# Mutating a nanobody against a Nonomuraea anti-sigma regulatory factor

The target is an anti-sigma regulatory factor (Ser/Thr protein kinase) from Nonomuraea.

Target sequence: MKTLRFRLPDLPQVRQFVEEGARGAGMPEEAIADFVIAVNEVATNAVTHGTTDGQVRLWPDGDEIVVEVHDNGIWKPGPMPGSVGGMGLWVARMLALDLSLRVGDHGSTVVMRFQGKG

Starting nanobody, numbered sequentially along the chain: QVQLVETGGGLVQPGGSLRLSCTASGFTSSAYLETWYRQAPGKQRELVAVISASGLKSNYTDSVRGRFTISRDNTKNMVYLQMNSLKPEDTAVYYCNVYDTESWGQGTQVTVSS

Predicted complex (target, then binder):
Amino acid sequence: MKTLRFRLPDLPQVRQFVEEGARGAGMPEEAIADFVIAVNEVATNAVTHGTTDGQVRLWPDGDEIVVEVHDNGIWKPGPMPGSVGGMGLWVARMLALDLSLRVGDHGSTVVMRFQGKG
Amino acid sequence: QVQLVETGGGLVQPGGSLRLSCTASGFTSSAYLETWYRQAPGKQRELVAVISASGLKSNYTDSVRGRFTISRDNTKNMVYLQMNSLKPEDTAVYYCNVYDTESWGQGTQVTVSS
């Protein structure tokens, strides 16, 4: 399990962190591009709609990779399809095998699953 | 600079078909997530379809689901939108776009009229 705390200016480091994690877990290069896009949308949402602090965790689970993005704020759904400039969780949901959201007293958590080893 | 060129639009009768093509150039790396939008006169540009960088996943707005198919050929750097069972409400300028870019092409006009 790998963990990174981040704020809005750290989004490039989040992308690198999850890219390296996916590659280390054996994800094919073409799948890594989609994975990074999905995580980028969720991580951006976490630090633009909640508090300024987020946390991303990444670990293998069998042949899948699980990524978890947590923020300490109030979750808001991203723009729906049809909006220019914002695809938000809609894109993440399309790219992931599964996406779930948990909202609690300590913020929001999005959990996504992707195919790992191809 | 990213450059986007849309082709394949035209005038077609209701129930007809058209195939749009998108060429994207000016990238320094491989395939990206790509999107088709459309804009009817007096309306905001709206999302139509999206395809993943790998080409293996796609999604559509509800109004075109089952009628339109997005696809890509990464060996040719081409993205396509097959539009079947066209309706007058599909009349619009169609644009392709690459994820995380502010660049837009000229679009291609699709007119569905008898």
């Amino acid at each position: 399990m790998k963990t990174l705390r981040f704020r809005l200016p750290d989004l490039p480091q989040v992308r690198q962190f999850v890219e390296e994690g996916a590659r280390g877990a054996g994800m094919p290069e073409e799948a890594i591009a989609d994975f990074v896009i999905a995580v980028n949308e969720v991580a951006t949402n976490a630090v633009t709609h909640g508090t300024t602090d987020g946390q991303v965790r990444l670990w293998p689970d069998g042949d899948e990779i699980v990524v978890e993005v947590h923020d300490n704020g109030i979750w808001k759904p991203g723009p729906m399809p049809g909006s220019v400039g914002g695809m938000g969780l809609w894109v993440a949901r399309m790219l992931a095998l599964d996406l779930s959201l948990r909202v609690g007293d300590h913020g929001s958590t999005v959990v996504m699953r992707f195919q790992g080893k191809g | 600079q990213v450059q986007l060129v849309e082709t394949g639009g035209g005038l077609v009768q209701p129930g007809g078909s058209l195939r749009l093509s998108c060429t994207a150039s000016g990238f320094t790396s491989s395939a990206y997530l790509e999107t088709w939008y459309r804009q009817a006169p007096g309306k905001q540009r709206e999302l139509v379809a999206v395809i993943s960088a790998s080409g293996l996943k796609s999604n559509y707005t509800d109004s075109v689901r089952g009628r339109f198919t997005i696809s890509r050929d990464n060996t040719k750097n081409m993205v396509y939108l097959q539009m079947n069972s066209l309706k007058p409400e599909d009349t619009a300028v169609y644009y392709c776009n690459v994820y995380d870019t502010e660049s837009w092409g000229q679009g291609t006009q699709v007119t569905v009229s008898s």

None of these binders has been made or tested, so every structure and binding effect here is a prediction.

## Design 1: S52F

S52, in the nanobody's CDR2, makes only glancing contact with target D34 and L95. With phenylalanine here, the design ranks worse than the start. The calculation cannot place the mutant reliably on the target, so the reason is an inference: there may be too little room for a ring. The start remains the running best.

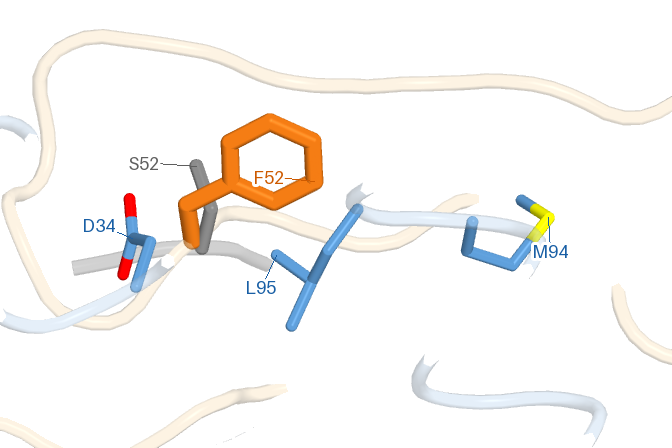
S52F beside target D34, M94 and L95, with the old side chain gray, the new one orange and target residues blue. The close-ups each come from a single predicted structure, whose polar contacts are dashed; some don't hold up in repeat predictions, and the text doesn't count them.

## Design 2: S58N

S58, further along CDR2, just brushes target M94. Predicted affinity is about the same with asparagine, and the mutation is not kept. The new side chain brushes M94 too, which suggests that either small polar residue suits this peripheral spot.

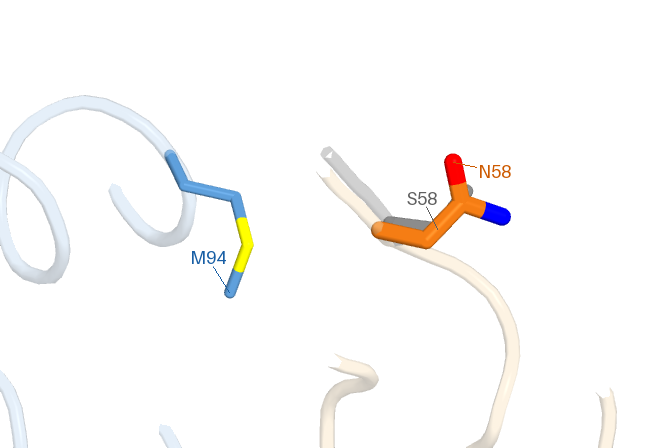
S58N next to target M94.

## Design 3: N59M and Y99W

N59 in CDR2 rests against target W90 and M94. Y99 in CDR3 lies against target I37, E41 and M87 and hydrogen-bonds to N40 and E41. The pair ranks about level with the start and is not carried forward.

Methionine covers the same two residues as asparagine did. Tryptophan keeps the packing and hydrogen bond with E41 but gives up tyrosine's other contacts. Elsewhere, nanobody L47 gains contact with target M87, while nanobody K57 loses its packing against target L95. Gains and losses may roughly cancel.

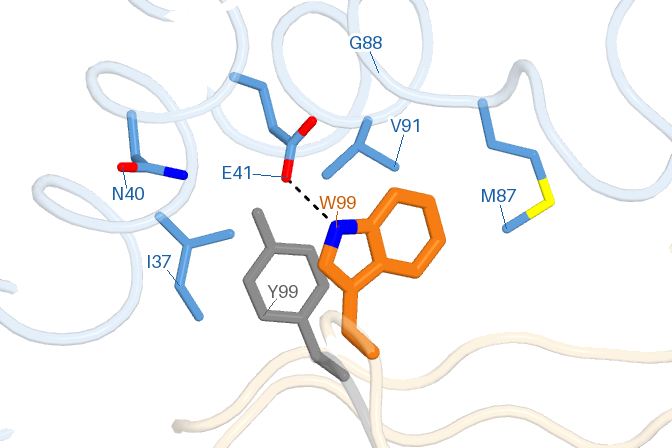
Y99W among target I37, N40, E41, M87, G88 and V91.

## Design 4: L33F, A53P and S54D

L33 in CDR1 sits against target I37 and L95. In CDR2, A53 hydrogen-bonds through its backbone to target D34, and S54 bonds to D34 while leaning on target E30. The calculation disfavors this combination, so the start stays.

No dependable binding mode emerges, and any of the three could be responsible. Phenylalanine adds bulk, proline has no backbone NH to donate, and aspartate brings a negative charge near two acidic residues.

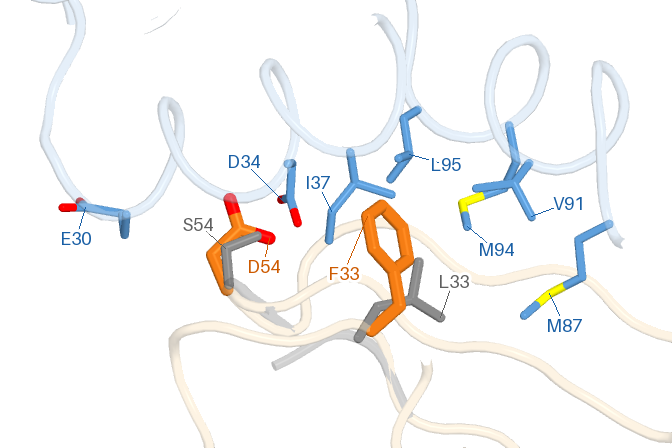
L33F and S54D, overlaid on the earlier design's pose, with target E30, D34, I37, M87, V91, M94 and L95.

## Design 5: S52D and A53D

Both CDR2 residues lie by target D34: S52 grazes it and L95, and A53 bonds to it through the backbone. Predicted affinity is lower with the two aspartates, and they are dropped. The mutant's placement is uncertain, but repulsion from D34 is a plausible cause.

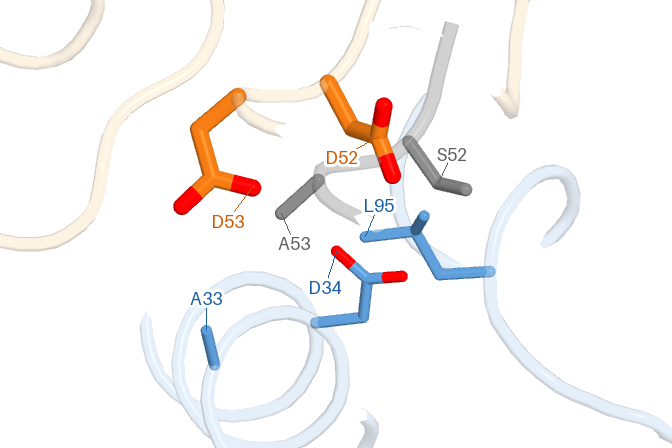
S52D and A53D near target A33, D34 and L95.

## Design 6: S54P and Y99S

S54 in CDR2 contacts target E30 and D34, while Y99 in CDR3 reaches target I37, N40, E41 and M87. This design ranks worse than the start, which remains the running best.

The model settles on no clear complex. Proline removes a hydroxyl that bonded to D34, and serine is probably too short to reach tyrosine's partners. The two effects cannot be separated.

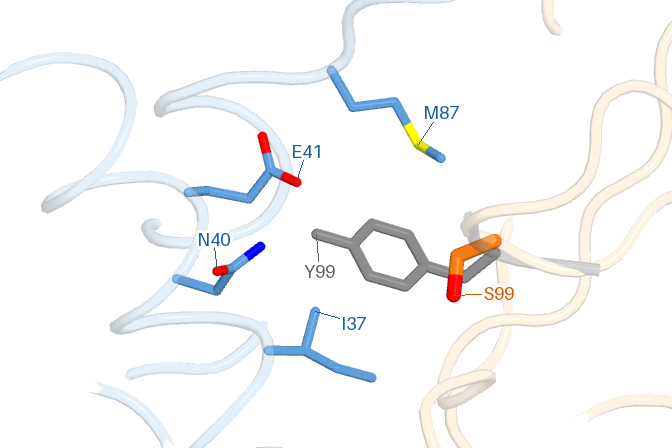
Y99S, superimposed on the earlier design's pose, with target I37, N40, E41 and M87.

## Design 7: L56K

L56 belongs to CDR2 but has no consistent contact with the target. Lysine leaves the ranking essentially unchanged and is not adopted. It finds no lasting partner either, so its positive charge probably sits too far from the target's acidic residues to matter.

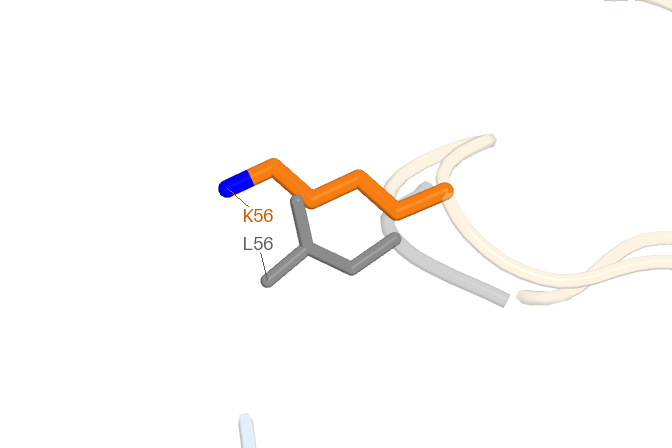
L56K, with no target residue close enough to be drawn.

## Design 8: T35D

T35 in CDR1 lightly touches target M87. Aspartate is disfavored relative to the start and is discarded. There is no trustworthy complex to inspect, but a carboxylate beside a hydrophobic methionine may lose contact with water and gain nothing in return.

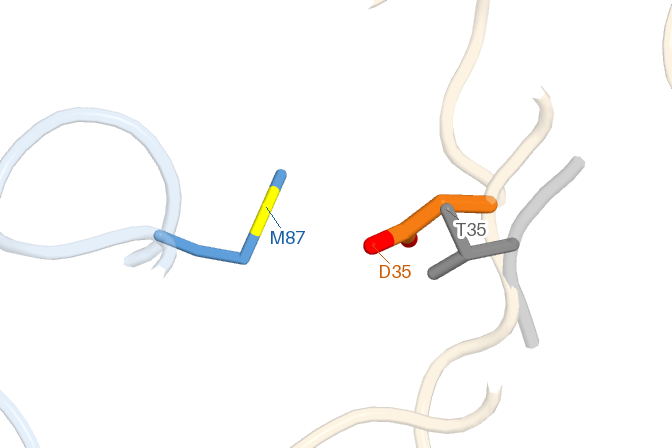
T35D beside target M87.

## Design 9: S52T

This mutation adds a methyl group to the CDR2 serine that skims target D34 and L95. Predicted affinity is lower, so serine stays.

The bound arrangement is again unresolved. Threonine keeps the hydroxyl, which points to size or branching as the problem. A cramped position would also fit the results with phenylalanine and, less directly, aspartate.

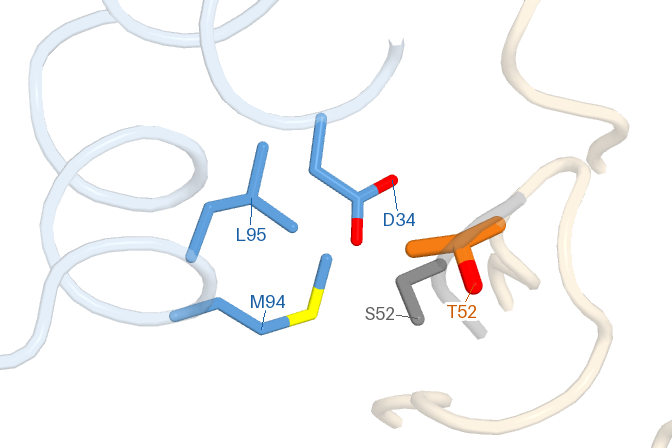
S52T with target D34, M94 and L95.

## Design 10: S54Y and Y99G

S54 in CDR2 hydrogen-bonds to target D34 and touches E30. Y99 in CDR3 supplies packing and hydrogen bonds around target E41. Together the mutations rank worse than the start, and neither is kept.

The calculation finds no convincing fit. Glycine removes the whole side chain at nanobody position 99, a likely cost, though the new ring at 54 could also be hard to accommodate.

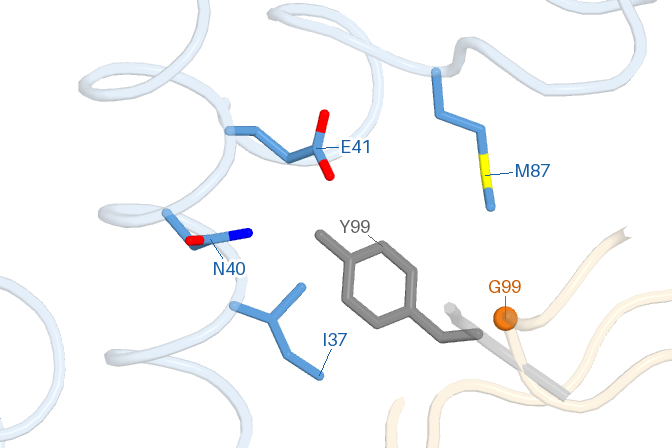
Y99G, laid over the earlier design's pose, with target I37, N40, E41 and M87.

## Design 11: S29I and D100R

Neither S29 in CDR1 nor D100 in CDR3 has a persistent target contact. Predicted affinity is higher with both mutated, and this design becomes the running best.

R100 forms a salt bridge with target E41, while I29 still has no steady partner. Nanobody L47 also gains packing against target M87, and Y99 against target V91. Replacing a negative charge with a positive one near E41 is the likeliest explanation, although neither mutation is examined alone.

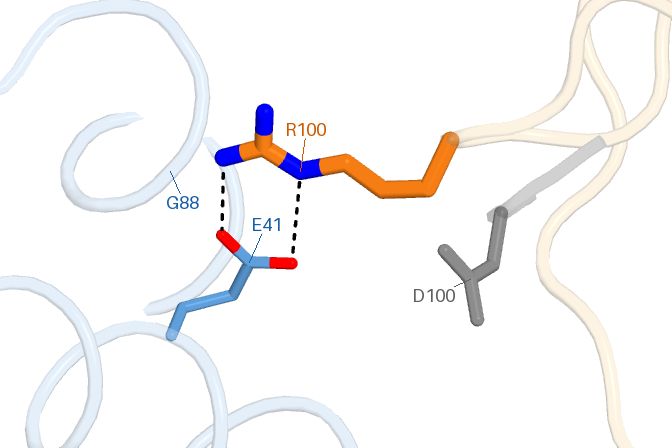
D100R with target E41 and G88.

## Design 12: L33W

L33 in CDR1 nestles against the hydrophobic target residues I37 and L95. Tryptophan ranks far worse, and design 11 remains the running best.

The mutant cannot be positioned with any certainty. Leucine probably fits a limited space between the target's helices that an indole would overfill. Design 4, which includes L33F, is consistent with that reading.

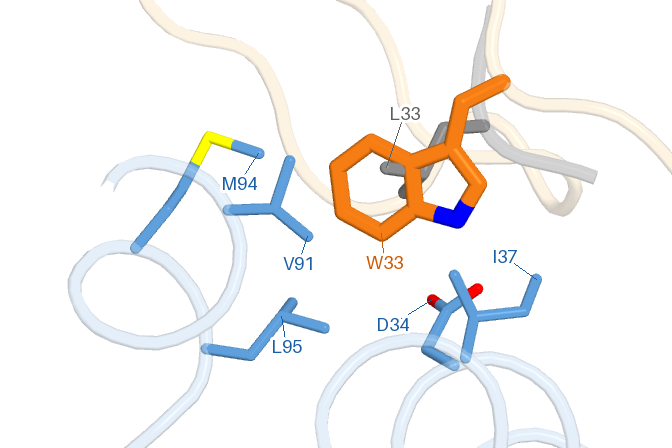
L33W among target D34, I37, V91, M94 and L95.

## Design 13: A53T

A53 in CDR2 holds target D34 through a backbone hydrogen bond. The calculation strongly favors threonine, making this the new running best.

T53 keeps the backbone bond, adds a side-chain hydrogen bond to D34 and fits closely against it. Its neighbor S54 loses its own bond to D34 and its packing against target E30. Nanobody position 53 thus seems the better place from which to offer that carboxylate a hydroxyl.

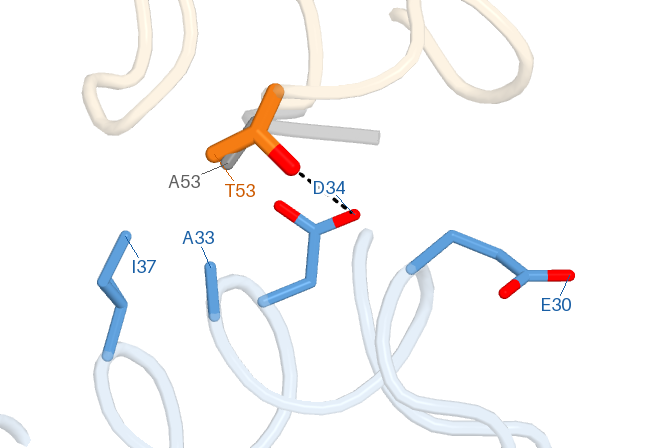
A53T with target E30, A33, D34 and I37.

## Design 14: T53N and Y99S

T53 in CDR2 grips target D34 with both backbone and side chain. In the running best, Y99 in CDR3 hydrogen-bonds to target E41 and lies against E41, M87 and V91. Predicted affinity is much lower for the double mutant, so design 13 stays.

No reliable complex is predicted. Asparagine can donate hydrogen bonds but has a different reach and shape from threonine, and serine lacks tyrosine's packing surface. Either change could account for the drop.

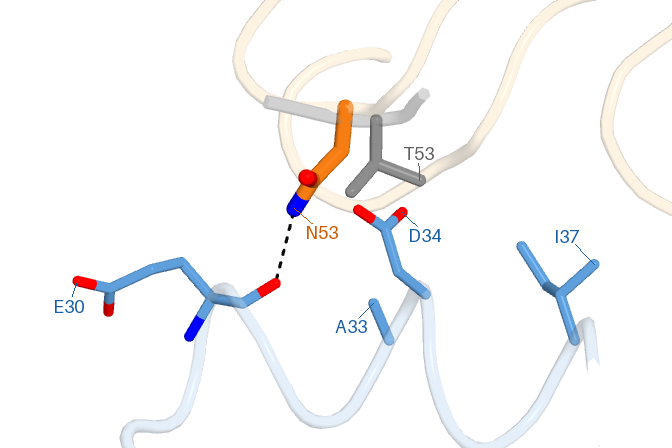
T53N with target E30, A33, D34 and I37.

## Design 15: A31K, S54T and T101S

A31 in CDR1 grazes target I37, S54 in CDR2 now only brushes target D34, and T101 in CDR3 has no regular target contact. The triple mutant ranks better and takes over as the running best.

K31 lightly touches target A33 and I37, T54 does the same with E30 and D34, and S101 remains without a partner. These contacts do not explain the gain. Lysine might be attracted to the acidic helix from a distance, but no salt bridge appears.

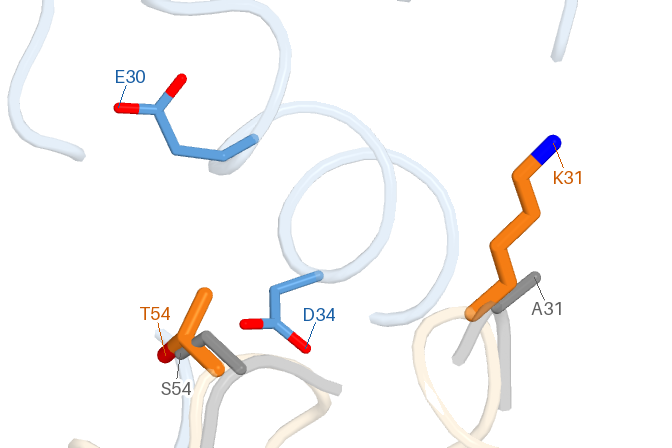
A31K and S54T with target E30 and D34.

## Design 16: I51M and Y99H

I51 in CDR2 has marginal contact with target M94, and Y99 in CDR3 spans target E41, M87 and V91. This pair is strongly disfavored, leaving design 15 as the running best.

Histidine keeps the hydrogen bond to E41 and the packing against E41 and M87, but not against V91. M51 has no stable target contact, and nanobody T54 gains a backbone bond to target D34. The smaller, more polar ring may cover the hydrophobic surface poorly, or methionine may disturb the support for CDR2.

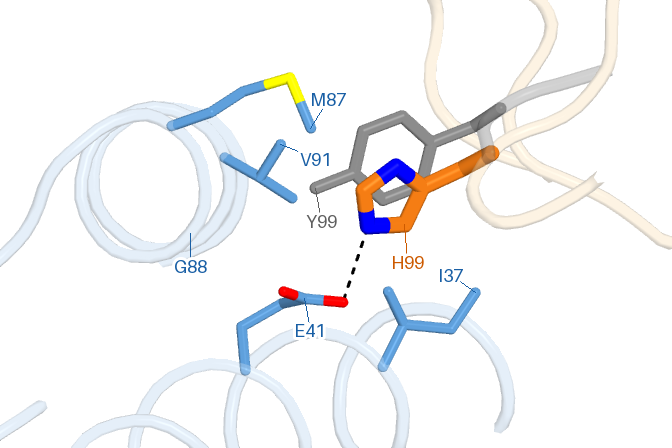
Y99H among target I37, E41, M87, G88 and V91.

## Design 17: T54V, Y99S and R100A

T54 in CDR2 skims target E30 and D34. In CDR3, Y99 bonds to target E41 and covers M87 and V91, while R100 makes the salt bridge to E41. Predicted affinity is far lower than for the running best, and the mutations are dropped.

The nanobody shifts on the target. S99 only grazes target V84 and M87, A100 grazes V84, and V54 has no steady contact. Nanobody L33 picks up target V91, but T53 loses its packing against D34. Losing both links to E41 is a likely cause.

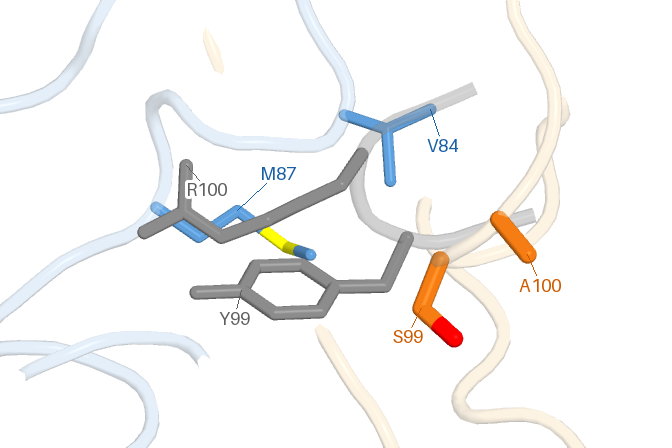
Y99S and R100A with target V84 and M87, the old binder overlaid on the new pose.

## The best design and what the target wants

Design 15 is the best overall. It carries S29I, A31K, A53T, S54T, D100R and T101S, ranks far better than the start, and has a confidently predicted interface.

Final sequence: QVQLVETGGGLVQPGGSLRLSCTASGFTISKYLETWYRQAPGKQRELVAVISTTGLKSNYTDSVRGRFTISRDNTKNMVYLQMNSLKPEDTAVYYCNVYRSESWGQGTQVTVSS

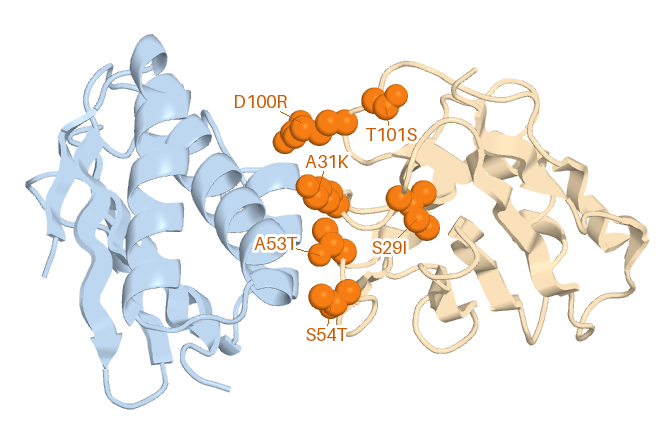
The whole final complex, with the target pale blue, the nanobody pale orange and the side chains that differ from the start as orange spheres.

The predictions favor a binder that serves two helical surfaces on the target: a largely acidic one bearing E30, D34, I37 and E41, and a hydrophobic one bearing M87, W90, V91, M94 and L95.

On the acidic side, they favor hydrogen-bond donors and a well-placed positive charge. Threonine at nanobody position 53, bonding to target D34, is the clearest single gain. Arginine at 100 pairs with target E41. Position 99 appears to need a large aromatic side chain that can also bond to E41. Tyrosine links both surfaces and tryptophan seems tolerated, whereas designs with histidine, serine or glycine rank worse, always alongside other mutations.

On the hydrophobic side, the modelled interface rests on moderately sized side chains. Nanobody L33 meets target I37 and L95, framework L47 meets M87 and W90, and V50 and N59 meet W90 and M94. Nanobody K57 lies along target M94 and L95 and bonds to the L95 backbone.

The calculation disfavors enlarging nanobody S52, putting a bulky ring at 33 and placing aspartate at 35. Designs with aspartate at 52 to 54, close to target D34, also rank worse. The mutations tried at nanobody positions 56 and 58 make little predicted difference.